# Shaping a minibinder for a GIY-YIG nuclease family protein

Our target is a GIY-YIG nuclease family protein from Chitinophagaceae, possibly just one domain of it. The site spans helices, strands and loops, mixing exposed hydrophobic side chains with charged ones. We approach it with a helical minibinder of 92 residues.

Target sequence: MTYSVYIVSNFGRTVFYIGVTNDLIRRVREHRKGESKFTSDYKCKFLVYYEDFSDILKAIAREKLLKSWKREWKIAMIRKVNPGLEDLGKGWE

Starting binder: DEEDEEKLIELIFELYEAIFDGDEDSPENYKAFKNLIKAIAKKDEKSVIKYLAKLLASMDKEFTKDFLNELDKNIKDKKFVKELKKEVKKNQ

This is the structural model for those sequences.
């Protein structure tokens, strides 16, 4: 089973939400619809980054680490693989 | 049941996000969460119930009620859900 640590952002890329999931496509769809049942971040609809893991504990540790980072460090990391901060989930509707 | 396990893991990630969504650092909850994950991997249902109930005890009653309702909707193993609800009541 694949586990993903992912980052979604708002239209202006001023807010970044970091999450972990066992189904990235489903979770991205939930963010787009604003349908997160237990956590809500309706404005962060655009997937700008993800990493896949086979080990659930490694995915959780990575998510915790990224949440501790300064915003600038997160953006620098994202730009290495997604320089334009583009929506990687485009077409996943 | 593989379908139950996938849905349980999905709900557990949502619980994790709710517990750690703020700036609060809780080493006790993080340990319980890791132990929950290990118990799922070992198919140790009693430990799954124990640690999941412990994590839910850190949440308010409204959240716990909503989470248990989602479990009841999505998990086919109703004996598991019933035993979890019983354990949660002990912590209230």

Every structure and binding effect here is computed, and none is measured. The binder's first helix lies across the target's Val20, Thr21 and Asn22, near Arg26 and Arg27. Its second helix faces the target's Ile56, Leu57 and Ile60, and its fourth meets the target's Lys37 and Phe38. Each variant is built on the current lead, the best design so far, and compared with it.

## Glu6→Tyr and Ile37→Ala

We begin with the binder's Glu6, in the first helix, which touches the target's Met1 and makes a backbone hydrogen bond with Asn22. Binder Ile37, in the second helix, rests against the target's Ile56 and Leu57.

In this binder, Glu6→Tyr with Ile37→Ala is predicted to boost binding greatly, and the variant becomes the current lead. Tyr6 keeps the old contacts and adds packing and a hydrogen bond with target Asp23. Ala37 still reaches both of its partners, so its smaller size may let the helix settle more comfortably. This variant alone cannot tell us which replacement matters.

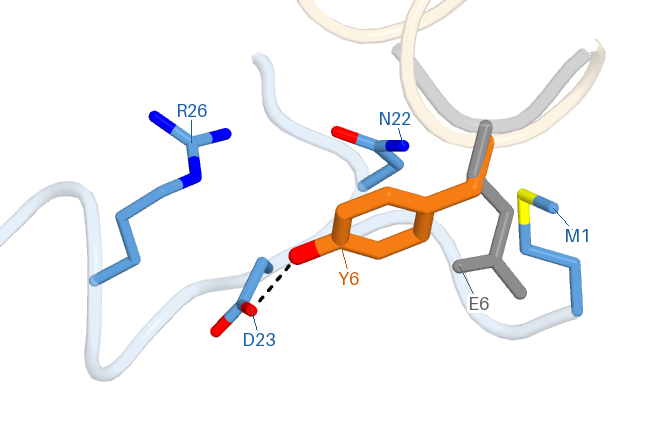
Glu6→Tyr beside target Met1, Asn22, Asp23 and Arg26, with the old side chain gray, the new one orange and the target's residues blue. Only one of the repeated predictions is pictured each time, with dashes for its possible hydrogen bonds; only those that persist from model to model count as bonds in the text.

## Glu14→Asp

Binder Glu14, in the first helix, lies against the target's Phe38 and near the like charge of its Glu30.

On this target, Glu14→Asp is a probable improvement in predicted binding, and we carry it forward. Asp14 keeps both neighbors and gains a salt bridge with target Arg27, while binder Glu17 picks up target Tyr42. The shorter side chain apparently places the same charge in a more useful spot.

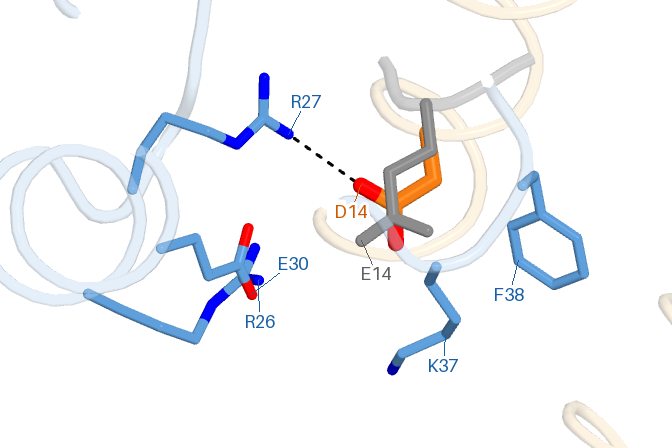
Glu14→Asp with target Arg26, Arg27, Glu30, Lys37 and Phe38.

## Phe13→Ile

Binder Phe13 sits midway along the first helix, among the target's Tyr3, Val20, Thr21, Asn22 and Ile56.

Judged against the current lead, the Phe13→Ile variant's predicted hold is far looser, so phenylalanine stays. Isoleucine misses target Val20, and binder Tyr6 loses its backbone bond with target Asn22. A short, branched side chain probably cannot fill the space that the flat ring covers.

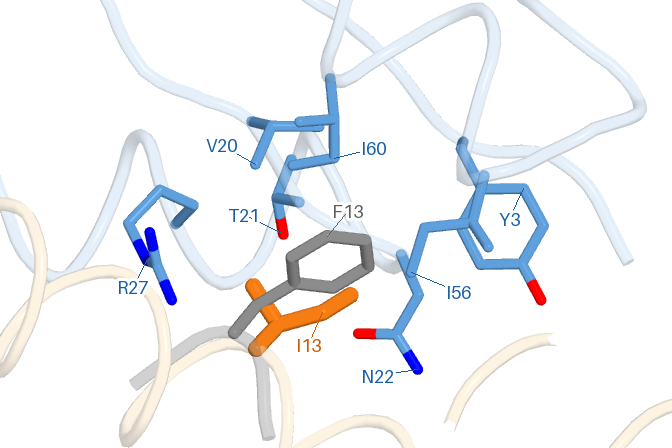
Phe13→Ile with target Tyr3, Val20, Thr21, Asn22, Ile56 and Ile60.

## Glu10→Gln and Ala41→Arg

Binder Glu10, in the first helix, forms a salt bridge with target Arg26 but lies near the negative charge of target Asp23. Binder Ala41, in the second helix, has no lasting contact.

Together, the replacements leave predicted binding about the same, and neither is adopted. Gln10 gives up the salt bridge and hydrogen-bonds with the target's Asn22 and Asp23. Arg41 pairs with target Asp55 and leans on Leu57. A charge pair lost in one place may offset one gained in another.

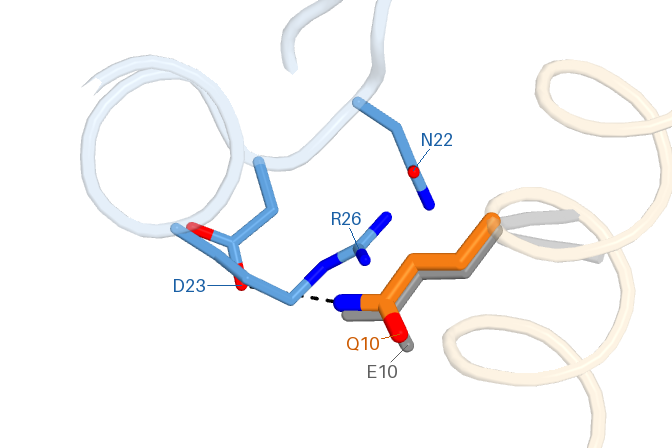
Glu10→Gln with target Asn22, Asp23 and Arg26.

## Asp25→Trp

Binder Asp25 sits in a loop and only grazes the target's Lys64.

Asp25→Trp is a probable wash in the predictions, and the lead stands. The tryptophan does lie against that lysine, but a contact on the exposed rim seems to be worth little.

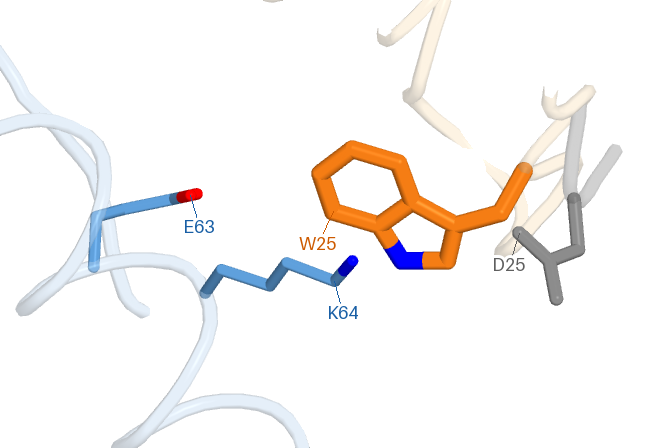
Asp25→Trp with target Glu63 and Lys64.

## Glu10→Gln and Leu11→Phe

We return to binder Glu10, the partner of target Arg26. Its neighbor Leu11 just brushes the target's Phe38.

This variant's predicted hold is looser than the lead's, and we set it aside. Gln10 keeps a hydrogen bond to target Arg26, and Phe11 packs against target Phe38. However, binder Asp14 loses its salt bridge to target Arg27, and binder Glu17 its packing on target Tyr42. The new ring may disturb those neighbors, though the missing charge at position 10 could also contribute.

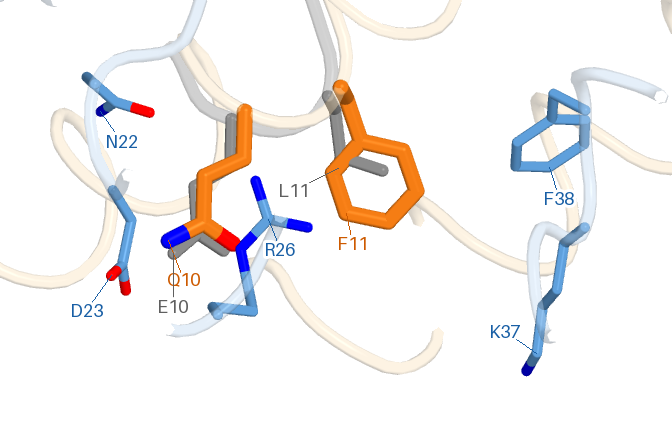
Glu10→Gln and Leu11→Phe with target Asn22, Asp23, Arg26, Lys37 and Phe38.

## Lys34→Ile, Ile40→Gln and Ala41→Arg

These all lie in the binder's second helix. Lys34 grazes target Leu57, while Ile40 and Ala41 make no consistent contact.

The combination is predicted to boost binding, and it becomes the current lead. Arg41 forms a salt bridge with target Asp55 and lays its long stem along Ile56 and Leu57. Ile34 only skims the target, Gln40 stays clear, and binder Phe13 regains target Ile60. Arginine is the most visible explanation, this time with binder Glu10 intact, but its effect is not isolated.

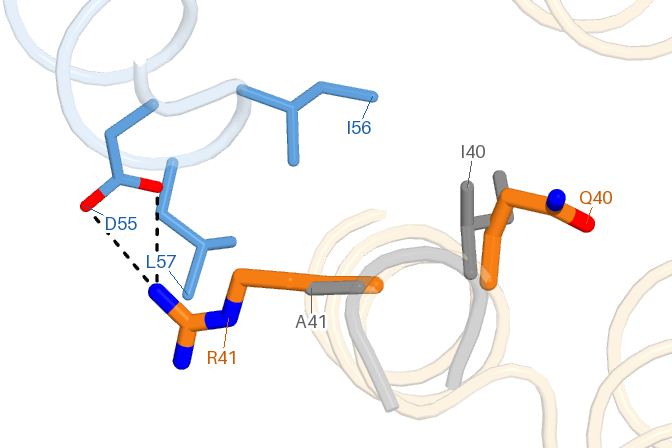
Ala41→Arg and Ile40→Gln with target Asp55, Ile56 and Leu57.

## Phe63→Arg

Over in the binder's fourth helix, Phe63 rests on the target's Phe38.

Phe63→Arg is a probable impairment of predicted binding, so we keep phenylalanine. Arginine hydrogen-bonds to the backbone of target Phe38 but gives up the packing, and binder Phe13 loses target Ile60. An exposed polar bond is probably poor payment for contact between aromatic rings.

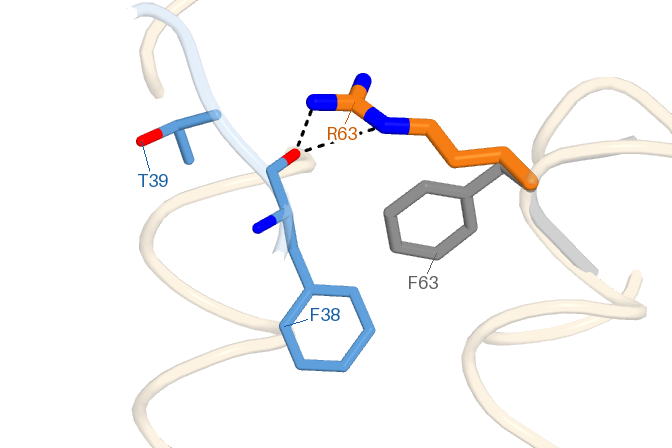
Phe63→Arg with target Phe38 and Thr39.

## Phe33→Met, Ile34→Thr and Phe63→Met

In the binder's second helix, Phe33 touches target Ile60, and Ile34 skims target Leu57 and Ile60. Binder Phe63, again, meets target Phe38.

Against the lead, the modelled hold is looser, and the variant is dropped. The methionines keep the same partners, and Thr34 still grazes target Leu57. Binder Arg41 loses target Ile56, and the salt bridge with target Lys37 passes from binder Glu70 to Asp14. Flexible chains may support the interface less well than rings, though we cannot single out a replacement.

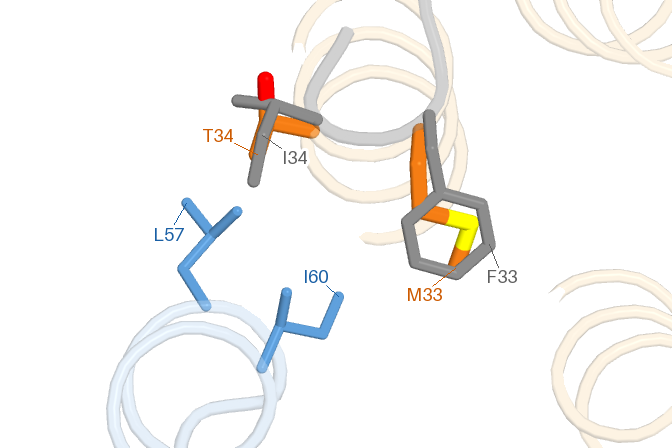
Ile34→Thr and Phe33→Met with target Leu57 and Ile60.

## Tyr16→Ala, Glu17→Asp and Asp21→Asn

Binder Tyr16, in the first helix, touches target Val20 and hydrogen-bonds to target Glu63. Next door, Glu17 forms a salt bridge with target Arg27 and hydrogen-bonds to the target's Tyr17 and Tyr42. Binder Asp21 lightly touches the target's Tyr17 and Thr39.

These replacements reduce predicted binding sharply, and none is kept. Ala16 hardly reaches the target. Asp17 retains the salt bridge, but loses the tyrosine bonds and sits near the like charge of target Glu63. Asn21 rests on target Tyr17. Shortening positions 16 and 17 together likely costs too much polar bonding and packing.

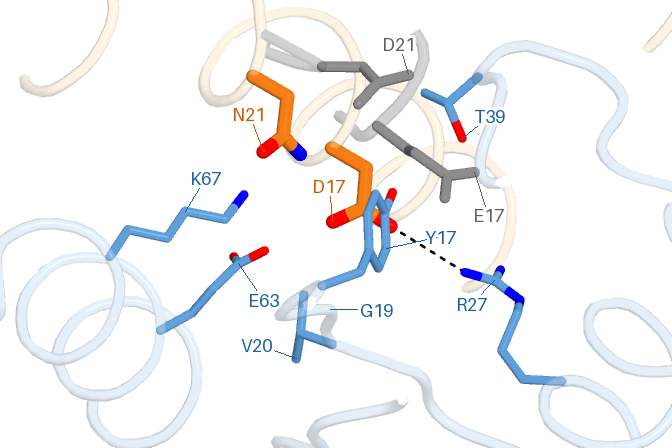
Glu17→Asp and Asp21→Asn with target Tyr17, Val20, Arg27, Thr39, Glu63 and Lys67.

## Phe13→Met, Glu17→Trp and Asp21→Trp

Here binder Phe13 starts among target Tyr3, Val20 to Asn22, Ile56 and Ile60. Binder Glu17 holds target Arg27 and the nearby tyrosines, while Asp21 grazes target Tyr17 and Thr39.

The prediction is a large impairment, and the lead stays. Met13 retains only the target's Val20 and Asn22. Trp17 lies against target Arg27, His31, Ser36 and Tyr42, and Trp21 against target Tyr17 and Tyr42. The added bulk apparently cannot make up for the lost phenyl ring and glutamate bonds.

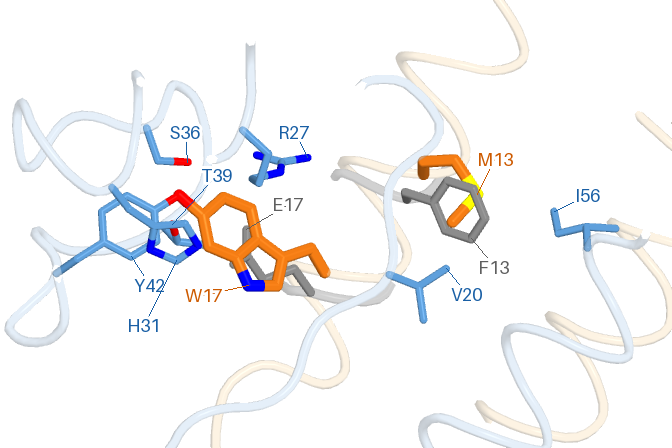
Glu17→Trp and Phe13→Met with target Val20, Arg27, His31, Ser36, Tyr42 and Ile56.

## Tyr6→Glu

Now we restore the starting residue at binder position 6, where tyrosine touches the target's Met1, Asn22 and Asp23.

The predicted hold is neither firmer nor looser, so Tyr6 remains. Glutamate loses target Asp23 but keeps the other partners. The tyrosine's extra contacts therefore look dispensable, which suggests that Ile37→Ala supplied much of the opening gain.

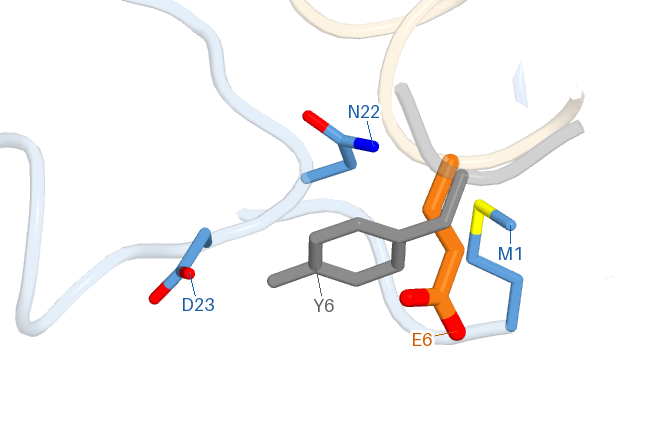
Tyr6→Glu with target Met1, Asn22 and Asp23.

## Glu17→Phe, Tyr30→Phe and Lys38→Ile

Binder Glu17 bonds with target Arg27, Tyr17 and Tyr42. In the binder's second helix, Tyr30 lies on target Ile60 and Lys64, and Lys38 on target Leu57.

This set is predicted to reduce binding greatly, and we leave it behind. Phe30 and Ile38 keep their predecessors' partners. Phe17 touches target Tyr17 and Thr39 but can make neither the salt bridge nor the hydrogen bonds. That makes position 17 the likeliest cause, although it does not change alone.

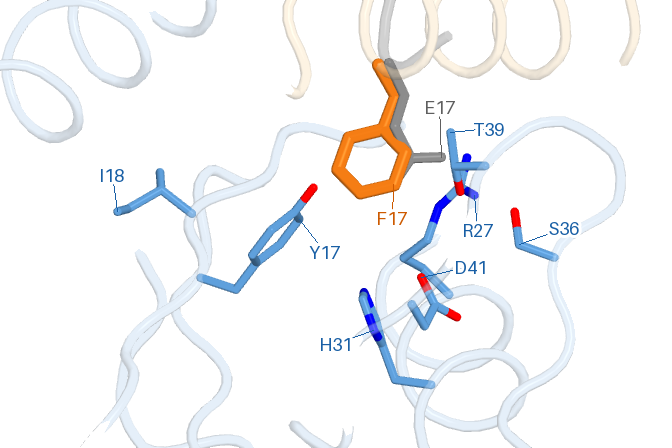
Glu17→Phe with target Tyr17, Arg27, His31, Ser36 and Thr39.

## Glu17→Asp and Ala37→Leu

We revisit binder Glu17, with its arginine and tyrosine partners, alongside binder Ala37, which sits against target Ile56.

The pair is a large probable impairment of computed binding and is not adopted. Asp17 again keeps target Arg27, loses the tyrosines and approaches target Glu63. Leu37 touches target Ile56, Leu57 and Ile60, while binder Arg41 loses target Ile56. Aspartate may be too short and leucine too large, and either could explain the result.

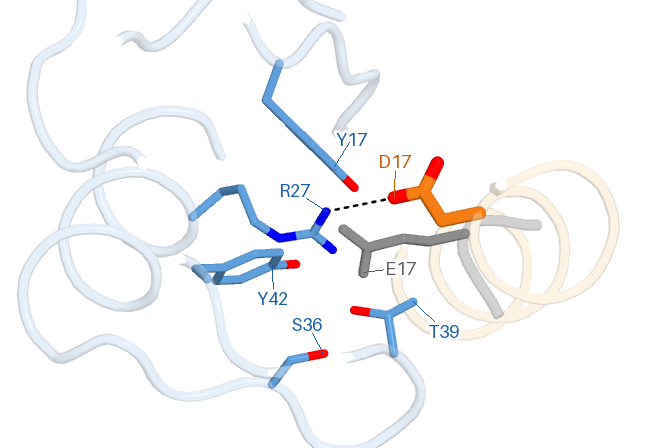
Glu17→Asp with target Tyr17, Arg27, Ser36, Thr39 and Tyr42.

## Asp21→Ile

Binder Asp21, in the loop after the first helix, only brushes the target's Tyr17 and Thr39.

The Asp21→Ile variant's predicted hold matches the lead's, so aspartate stays. Isoleucine merely skims target Thr39, to which binder Glu17 gains a hydrogen bond. The charge at position 21 seems unimportant.

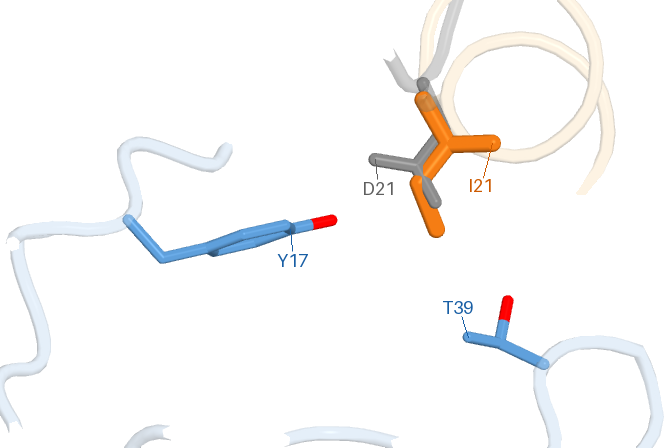
Asp21→Ile with target Tyr17 and Thr39.

## Ala37→Leu and Arg41→Ala

Binder Ala37 meets target Ile56. A helical turn away, Arg41 pairs with target Asp55 and covers Ile56 and Leu57.

Predicted binding falls steeply, and both replacements are discarded. The variant has no reliable bound arrangement, so we cannot read new contacts. Earlier leads manage with Ala41, which casts suspicion on crowding by Leu37, perhaps compounded by the lost salt bridge.

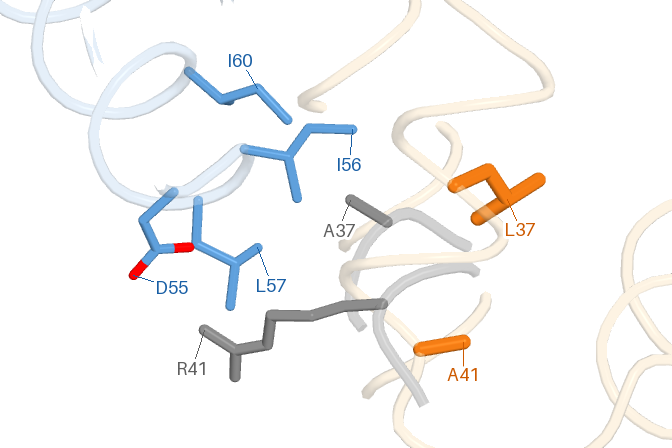
Arg41→Ala and Ala37→Leu, laid onto the earlier design's pose, with target Asp55, Ile56, Leu57 and Ile60.

## Arg41→Trp

This time only binder Arg41 changes, beside the target's Asp55, Ile56 and Leu57.

The computed outcome is a severe impairment, and arginine stays. Again, the binder cannot be placed with confidence. Since alanine is tolerated here in earlier leads, lost charge is unlikely to be the whole story. The broad, rigid ring may not fit where a flexible arginine does.

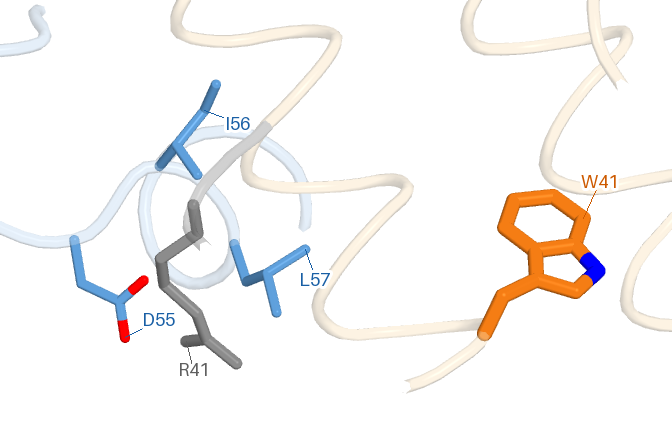
Arg41→Trp, laid onto the earlier design's pose, with target Asp55, Ile56 and Leu57.

## Glu10→Tyr and Phe63→Val

Binder Glu10 pairs with target Arg26, and binder Phe63 packs against target Phe38.

Compared with the lead, the expected hold is far looser, and the variant is dropped. Its position on the target is uncertain, so contacts cannot explain the result. Removing a salt bridge while shrinking a hydrophobic side chain plausibly weakens separate parts of the interface at once.

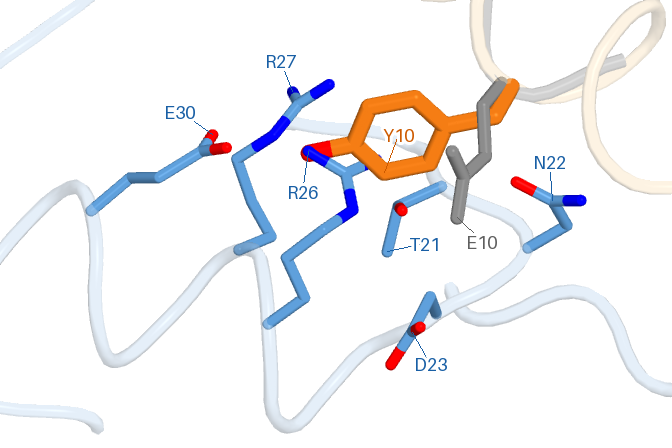
Glu10→Tyr, laid onto the earlier design's pose, with target Asn22, Asp23, Arg26, Arg27 and Glu30.

## Asp21→Asn

Binder Asp21, lightly touching target Tyr17 and Thr39, now becomes its neutral amide.

Asp21→Asn does not appreciably alter predicted binding, and the lead stands. Asparagine hydrogen-bonds to the target's Tyr17 and Lys67, but these exposed bonds may simply replace bonds to water. It is therefore an unlikely culprit for the earlier loss alongside Tyr16→Ala and Glu17→Asp.

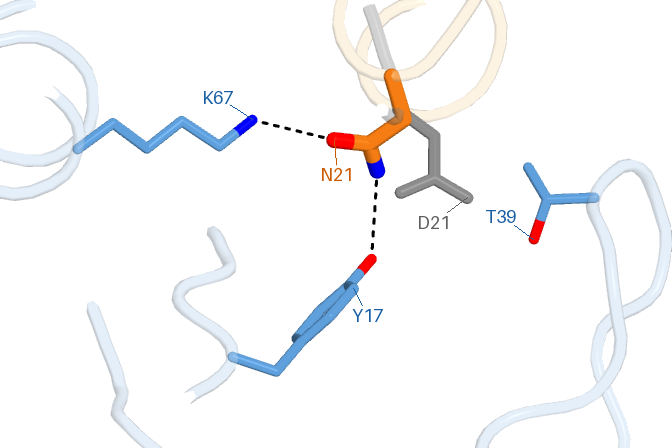
Asp21→Asn with target Tyr17, Thr39 and Lys67.

## What this target wants from a binder

The best design overall carries Glu6→Tyr, Glu14→Asp, Lys34→Ile, Ile37→Ala, Ile40→Gln and Ala41→Arg. It is predicted to bind far better than the start, with a confidently modelled interface.

Final binder: DEEDEYKLIELIFDLYEAIFDGDEDSPENYKAFINLAKAQRKKDEKSVIKYLAKLLASMDKEFTKDFLNELDKNIKDKKFVKELKKEVKKNQ

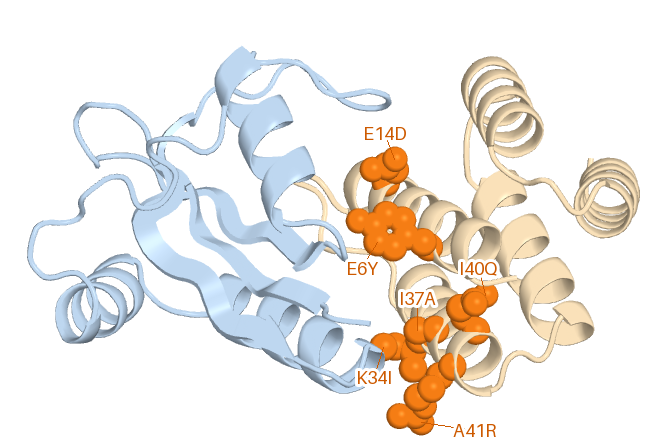
The whole final complex, with the target pale blue, the binder pale orange and side chains that differ from the start as orange spheres.

The predictions favor aromatic rings at binder position 13, between target Val20, Ile56 and Ile60, and at position 63, against target Phe38. They also favor acids of the right length facing the target's arginines: Glu10 for Arg26, and Asp14 and Glu17 for Arg27. The long glutamate at 17 reaches the target's tyrosines too, and the neighboring binder Tyr16 bonds to target Glu63, though positions 10, 16 and 17 are never changed alone.

Along the second helix, the predictions favor a small residue at binder position 37, against target Ile56, and a flexible positive one at 41, reaching target Asp55. Binder positions 6, 21 and 25 appear tolerant, and extra contacts there bring little. What the predictions discourage is losing the ring at 13 or 63, shortening or neutralizing Glu17, and crowding the target's Ile56 and Leu57 with leucine at 37 or tryptophan at 41.